# Fitting a nanobody to a helix and strand edge of a DUF1659 protein

This site poses a mixed chemical problem: a largely nonpolar helix face lies beside a β-strand, with positively charged side chains close by. A binder has to cover the nonpolar surface while accommodating the polar groups around it. The target is a DUF1659 domain-containing protein from Phascolarctobacterium, possibly just one domain of it.

Target sequence: MKGAENMTVSKNPTSLKLSMDVENGTNSLGAMQTKSTSVGSVRLDAEAAKCLAVTEAIGELMSHAVVNVYVTEKAELDKAE

Starting nanobody: QVQLVESGGGLVQAGGSLRLSCAASGFTDDPIGTWWYRQAPGKEREWVAAIFFDVEIIWYADSVKGRFTISRDNAKNTVYLQMNSLKPEDTAVYYCNVATEPRGGPLQRYWGQGTQVTVSA

A model of the two together, with the target as the first chain:
Amino acid sequence: MKGAENMTVSKNPTSLKLSMDVENGTNSLGAMQTKSTSVGSVRLDAEAAKCLAVTEAIGELMSHAVVNVYVTEKAELDKAE
Amino acid sequence: QVQLVESGGGLVQAGGSLRLSCAASGFTDDPIGTWWYRQAPGKEREWVAAIFFDVEIIWYADSVKGRFTISRDNAKNTVYLQMNSLKPEDTAVYYCNVATEPRGGPLQRYWGQGTQVTVSA
């Protein structure tokens, strides 16, 4: 297997998106349902703790409990010379 | 000491516009965001719009989307609510609310005294 030392590949983040799953009612058997909700784009240097605090505050505004919080990074892969 | 001062309320005809201001001072912790709420006579207080500073997220109640715009002037530590296409149902006292997050504790919320907005038919 060849080594990978012939070139440098960089990973350049271009956006971060924040989303969450919130409670979305229960079915007839009482099982909790969730709904995926987009929160928005955030600064590339946003701290995870701040993102979490913001989503919890938004959940309070929506009157829905926040179940999960996600950060999705989009990054460009490029060959660095 | 913490102070929040709302301004910009008044009487306006339906279809008109107003801009509310919320000037904040005296905080020892940096605020994480500013919320606008409103309360119409005989109704429960309801949320209208929110701006979250560090993460640059803005969130609106469905009843005002497309008509209201929240923004911040960082240099003056002031948050604005631009209200366009006003309807009589927007008549309410509008309150700003600022939240801080002290280390290891829950959000601390501060309220202004409110500013009256009256939209005539």

All structures and effects here are predictions, and none rests on a binding measurement. Numbering runs sequentially along each chain, without an antibody scheme. Mutations are always in the nanobody, and each round is compared with the reference, the best design up to that point.

## Round 1: Ile57Ser

Ile57, in CDR2, rests against target Val39 and Val42. With serine there, the nanobody is predicted to bind more tightly, and this design becomes the reference. Ser57 still touches Val39 and now hydrogen-bonds to its backbone, suggesting that the strand rewards a small polar partner.

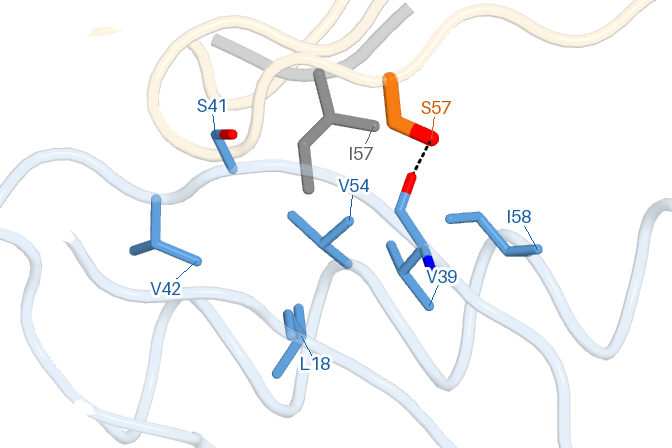
Ile57Ser near target Val39 and Val42, with the old side chain gray, the new one orange and target residues blue. These views use one predicted model apiece and draw its polar contacts as dashes; the description keeps to bonds found in a majority of the models.

## Round 2: Asp30Tyr, Trp35Leu, Phe52Leu, Leu107Val

Trp35 (CDR1) and Phe52 (CDR2) together cover target Val54, Ala57, Ile58 and Leu61 on the helix. Asp30 (CDR1) grazes target Lys50, and Leu107 (CDR3) grazes target Ala53. The variant is predicted to bind far more weakly, with no reliable placement on the target. Losing both aromatic rings is a plausible cause, though no mutation is isolated.

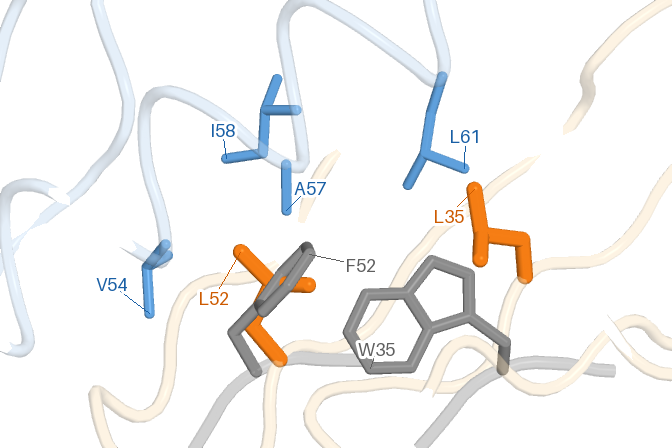
Phe52Leu and Trp35Leu, with target Val54, Ala57, Ile58 and Leu61.

## Round 3: Asp30His, Asp54Pro, Ser57Asn, Glu101Arg

Asp54 (CDR2) pairs its backbone with target Arg43 and forms salt bridges to Arg43 and Lys50. Ser57 bonds to target Val39, while Asp30 and Glu101 (CDR3) brush the helix. Predicted binding is weaker.

Asn57 keeps the Val39 bond, His30 makes a backbone bond with target Lys50, and Arg101 pairs with target Glu56. Pro54, however, loses the Arg43 contacts. Proline has no backbone NH to donate, which may contribute.

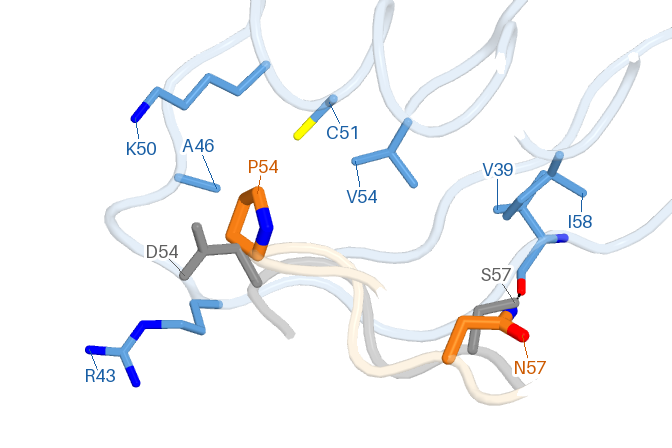
Asp54Pro and Ser57Asn, with target Val39, Arg43, Lys50 and Ile58.

## Round 4: Ile32Leu, Trp59Ser, Gly104Arg, Leu107Asn

Ile32 (CDR1) lies on target Lys50, Ala53 and Val54, and Trp59 (CDR2) spans target Thr37, Ile58 and Met62. In CDR3, Gly104 and Leu107 contribute little contact. This combination is predicted to bind much more weakly, and the complex cannot be modelled with confidence. Removing the broad tryptophan ring is a likely but unproven cause.

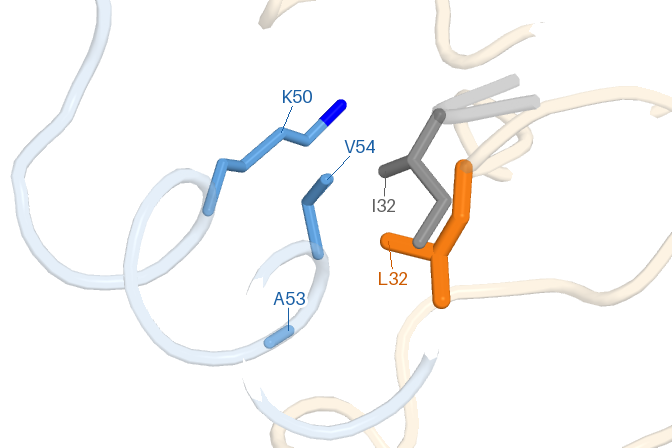
Ile32Leu, with target Lys50, Ala53 and Val54.

## Round 5: Asp54Asn, Glu101Asn

Asp54 engages target Arg43 and Lys50, and Glu101 skims target Ala49, Lys50 and Ala53. Predicted binding is essentially unchanged, so the reference stays. Asn54 keeps the backbone bond without the salt bridges, and Asn101 settles against Ala53. The salt bridges appear dispensable, unless the mutations offset each other.

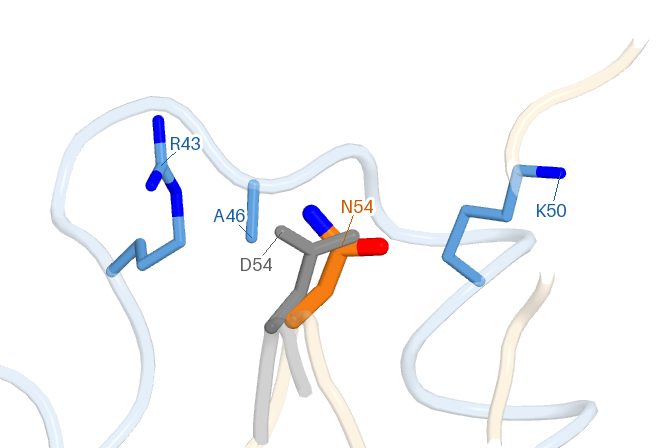
Asp54Asn, with target Arg43, Ala46 and Lys50.

## Round 6: Glu56His, Glu101Ile

Glu56 (CDR2) pairs backbone to backbone with target Ser41, and Glu101 only brushes the helix. The double mutant is predicted to bind more weakly. His56 keeps the pairing and Ile101 remains peripheral, while framework Trp47 loses a hydrogen bond to target Leu61. These contacts offer no clear explanation.

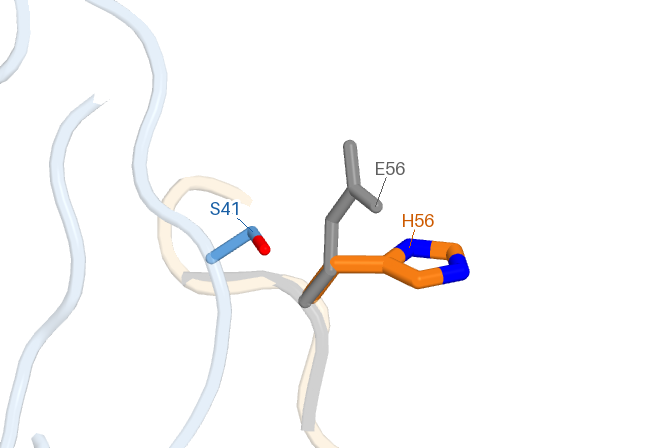
Glu56His beside target Ser41.

## Round 7: Trp35Leu, Glu56Gly, Ser57Lys, Glu101Gly

Trp35 covers target Ala57 and Leu61, Glu56 and Ser57 bond to the target strand, and Glu101 skims the helix. Much weaker binding is predicted. Leu35 reaches only Leu61, neither glycine holds a contact, and positions 54, 56 and 57 lose their hydrogen bonds to the target backbone. CDR2 seems to have loosened from the strand, perhaps helped by glycine's flexibility.

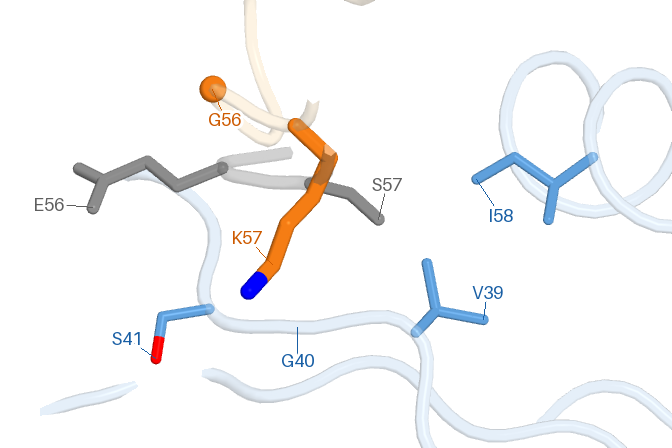
Ser57Lys and Glu56Gly, with target Val39, Gly40 and Ser41.

## Round 8: Ile32Leu, Asp54Ala

Ile32 sits on target Lys50, Ala53 and Val54, while Asp54 engages target Arg43 and Lys50. The pair is predicted to bind more tightly, and both mutations enter the reference. Leu32 touches the same residues, and Ala54 retains only the backbone bond to Arg43. Leucine may fit better, or alanine may avoid the cost of stripping water from a carboxylate.

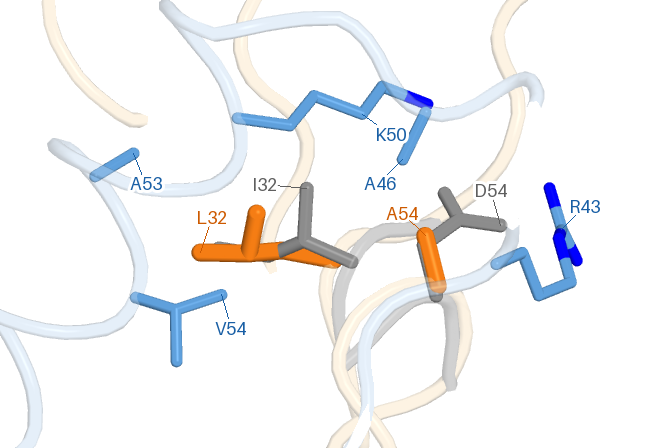
Asp54Ala and Ile32Leu, with target Arg43, Lys50, Ala53 and Val54.

## Round 9: Phe52Met, Trp59Ala

Phe52 contacts target Val54, Ala57 and Ile58, and Trp59 contacts target Thr37, Ile58 and Met62. Without these rings, the nanobody is predicted to bind more weakly. It shifts position: both new residues meet target Val39, Trp35 moves onto Val54 and Ile58, and Leu32 loses much of its helix contact. The rings probably help set the binding orientation.

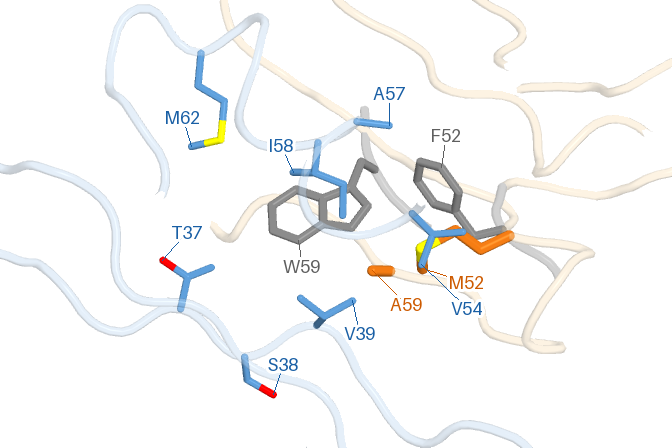
Phe52Met and Trp59Ala, with target Thr37, Val39, Val54, Ile58 and Met62.

## Round 10: Phe52Leu, Val55Ile

Phe52 lies on the helix, and Val55 (CDR2) nestles among target Leu18, Val42, Cys51 and Val54. Though conservative, these mutations are predicted to weaken binding greatly, leaving no dependable model of the complex. Isoleucine may overfill the pocket, or leucine may poorly replace the flat ring.

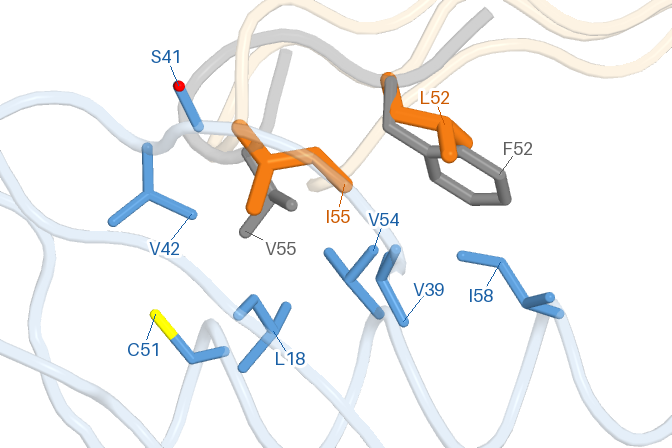
Val55Ile and Phe52Leu, with target Leu18, Val42, Cys51, Val54 and Ile58.

## Round 11: Asp30Glu

In the current reference, Asp30 makes a backbone hydrogen bond with target Lys50. The glutamate variant is predicted to bind more tightly and is carried forward. Glu30 trades that bond for a salt bridge with target Arg43, which its extra methylene presumably brings within reach.

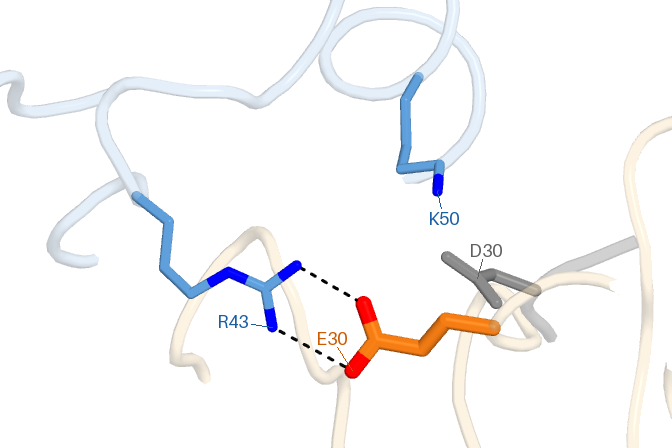
Asp30Glu, with target Arg43 and Lys50.

## Round 12: Asp29Glu

Asp29, in CDR1, has no persistent contact with the target. Predicted binding stays about the same, and the mutation is not kept. Glu29 also finds no partner, so extra length seems to offer nothing here.

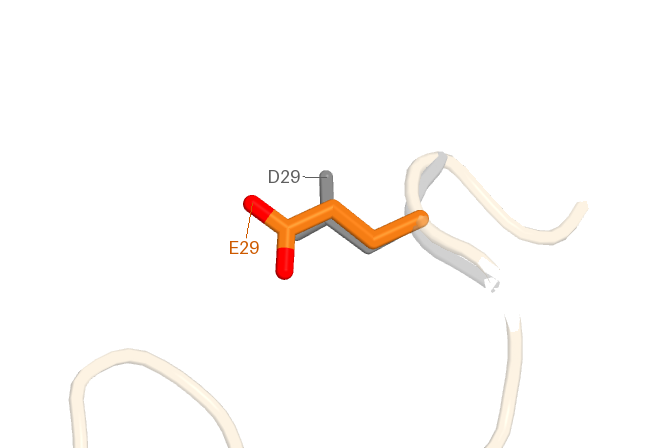
Asp29Glu, with no target residue close enough to draw.

## Round 13: Phe52Tyr, Ser57Ala

Phe52 covers target Val54, Ala57 and Ile58, and Ser57 bonds to the target Val39 backbone. The result is predicted to bind far more weakly. Nanobody Ala57 cannot make that bond, Tyr52 loses target Ala57, and both Trp47 and Trp59 leave target Met62. Either the missing serine hydroxyl or the added one on a nonpolar surface could be responsible.

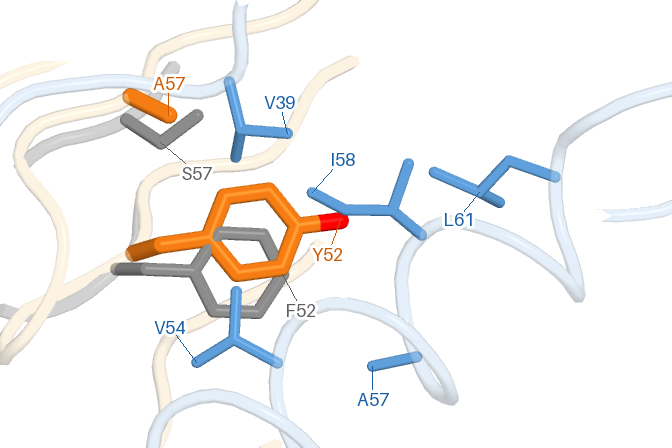
Phe52Tyr and Ser57Ala, with target Val39, Val54, Ala57 and Ile58.

## Round 14: Leu32Ile, Glu56Asp, Ser57Ala, Leu107Met

Leu32 rests on target Lys50, Ala53 and Val54, Glu56 and Ser57 bond to the strand, and Leu107 has no lasting contact. Again, far weaker binding is predicted. Asp56 keeps its pairing with target Ser41, but Ile32 retains only Ala53, which Met107 just grazes. The Val39 hydrogen bond disappears as in round 13, pointing to the serine without isolating it.

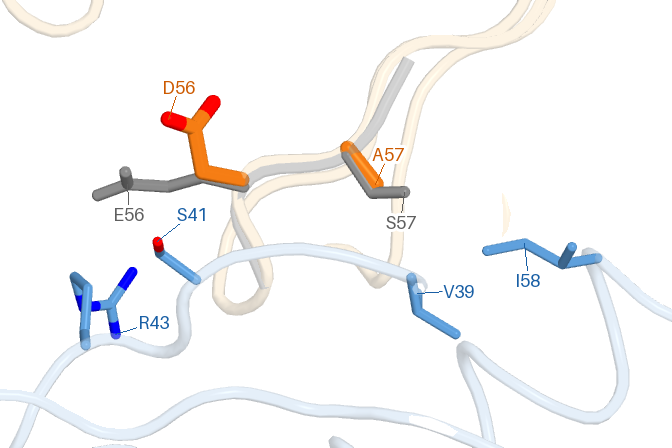
Glu56Asp and Ser57Ala, with target Val39, Ser41 and Arg43.

## Round 15: Ala54Asp

Ala54 contacts the target through its backbone bond to Arg43. With aspartate restored, the nanobody is predicted to bind much more weakly. Yet Asp54 keeps that bond and regains salt bridges to target Arg43 and Lys50, so the contacts alone do not explain the loss. Desolvating the carboxylate may cost more than it returns, especially with Glu30 already paired to Arg43.

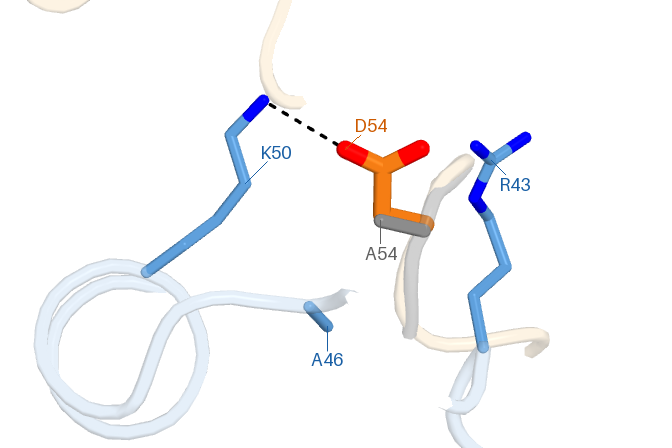
Ala54Asp, with target Arg43, Ala46 and Lys50.

## Round 16: Ala54Thr

This mutation also replaces Ala54, the backbone partner of target Arg43. Predicted binding weakens. Thr54 keeps the bond and touches target Ala46, but Leu32 loses target Lys50 and Trp47 loses target Met62. Together with the aspartate result, this suggests little tolerance for larger or polar side chains here.

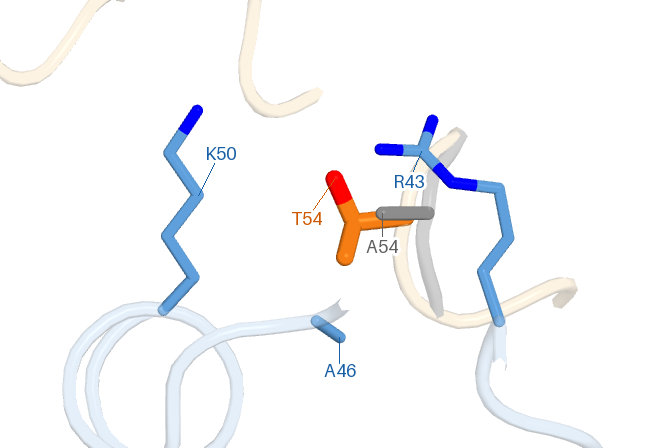
Ala54Thr, with target Arg43, Ala46 and Lys50.

## Round 17: Ala99Gly, Glu101Leu, Gln108Glu, Arg109His

Of these CDR3 residues, only Glu101 reaches the target in the reference, skimming Ala49, Lys50 and Ala53. The variant is predicted to bind more tightly, and all four mutations join the reference. Leu101 lies firmly against those residues, while the other positions remain out of contact. Its nonpolar fit is a plausible reason, since Ile101 made only slight contact in round 6, but indirect effects on the loop cannot be excluded.

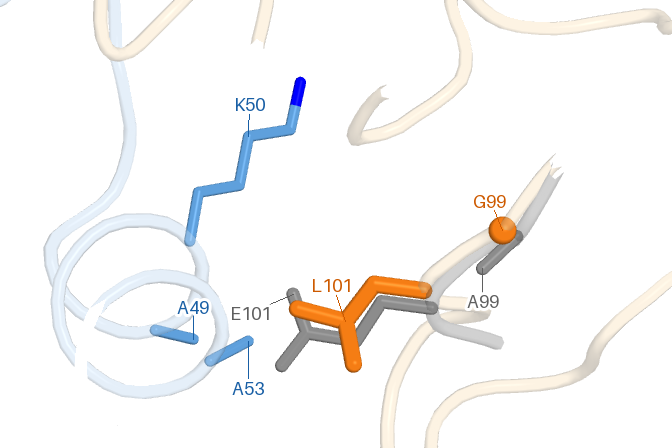
Glu101Leu and Ala99Gly, with target Ala49, Lys50 and Ala53.

## Round 18: Glu30Asp, Leu32Ile, Phe52Met, Ala54Leu

Glu30 and Ala54 engage target Arg43, while Leu32 and Phe52 cover the helix. This design is predicted to bind far more weakly. Asp30 loses the salt bridge, and Ile32 and Met52 cover less of the helix. Leu54 gains contacts between target Val42 and the helix, but the backbone bonds to target Arg43 and Ser41 vanish, suggesting that its bulk displaces CDR2.

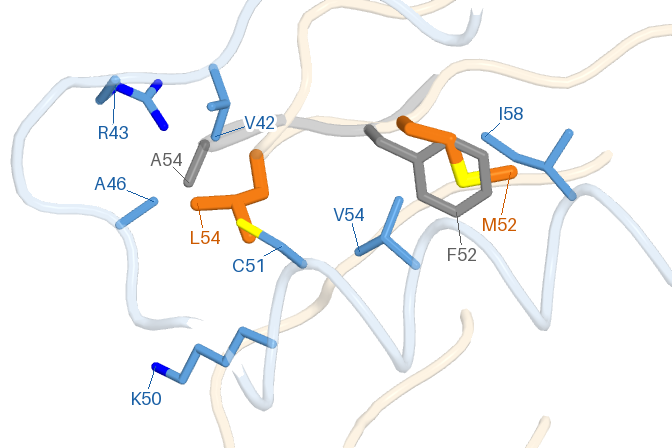
Ala54Leu and Phe52Met, with target Val42, Arg43, Lys50, Val54 and Ile58.

## The resulting design

The best design comes from round 17 and carries Asp30Glu, Ile32Leu, Asp54Ala, Ile57Ser, Ala99Gly, Glu101Leu, Gln108Glu and Arg109His. Its interface is modelled with confidence, and it is predicted to bind far more tightly than the starting nanobody.

Final sequence: QVQLVESGGGLVQAGGSLRLSCAASGFTDEPLGTWWYRQAPGKEREWVAAIFFAVESIWYADSVKGRFTISRDNAKNTVYLQMNSLKPEDTAVYYCNVGTLPRGGPLEHYWGQGTQVTVSA

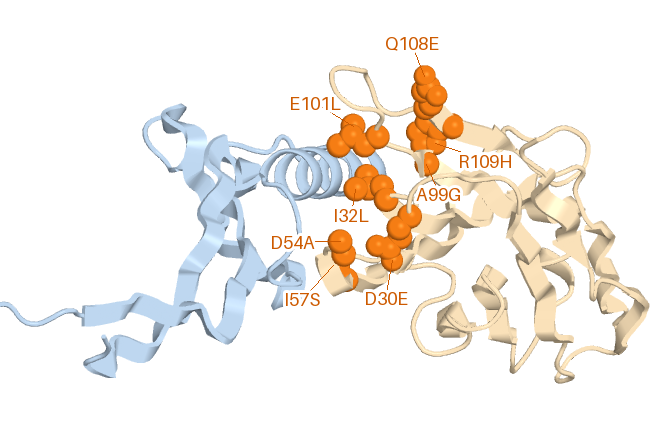
The final complex, with the target pale blue, the nanobody pale orange and side chains that differ from the start as orange spheres.

## What this target wants

The predictions favor nonpolar cover along the target helix. Nanobody Leu32 and Leu101 cover the region around target Lys50 and Ala53, while Trp35, Trp47, Phe52 and Trp59 cover the stretch from Val54 to Met62. Val55 fills the pocket between helix and strand. Every variant replacing Trp35, Phe52, Val55 or Trp59 fares worse, though always alongside other mutations.

Along the strand, the predictions favor hydrogen bonds to the target backbone: nanobody Ser57 to Val39, Glu56 to Ser41, and a small Ala54 to Arg43. They also favor a salt bridge to target Arg43 from Glu30. Framework Arg72 sits near that same positive charge, an untested possible liability.

They argue against charge, bulk or proline at nanobody position 54, against losing the hydrogen bond at 57, and against shrinking the aromatic side chains. Extra salt bridges alone are no guide to tighter predicted binding here.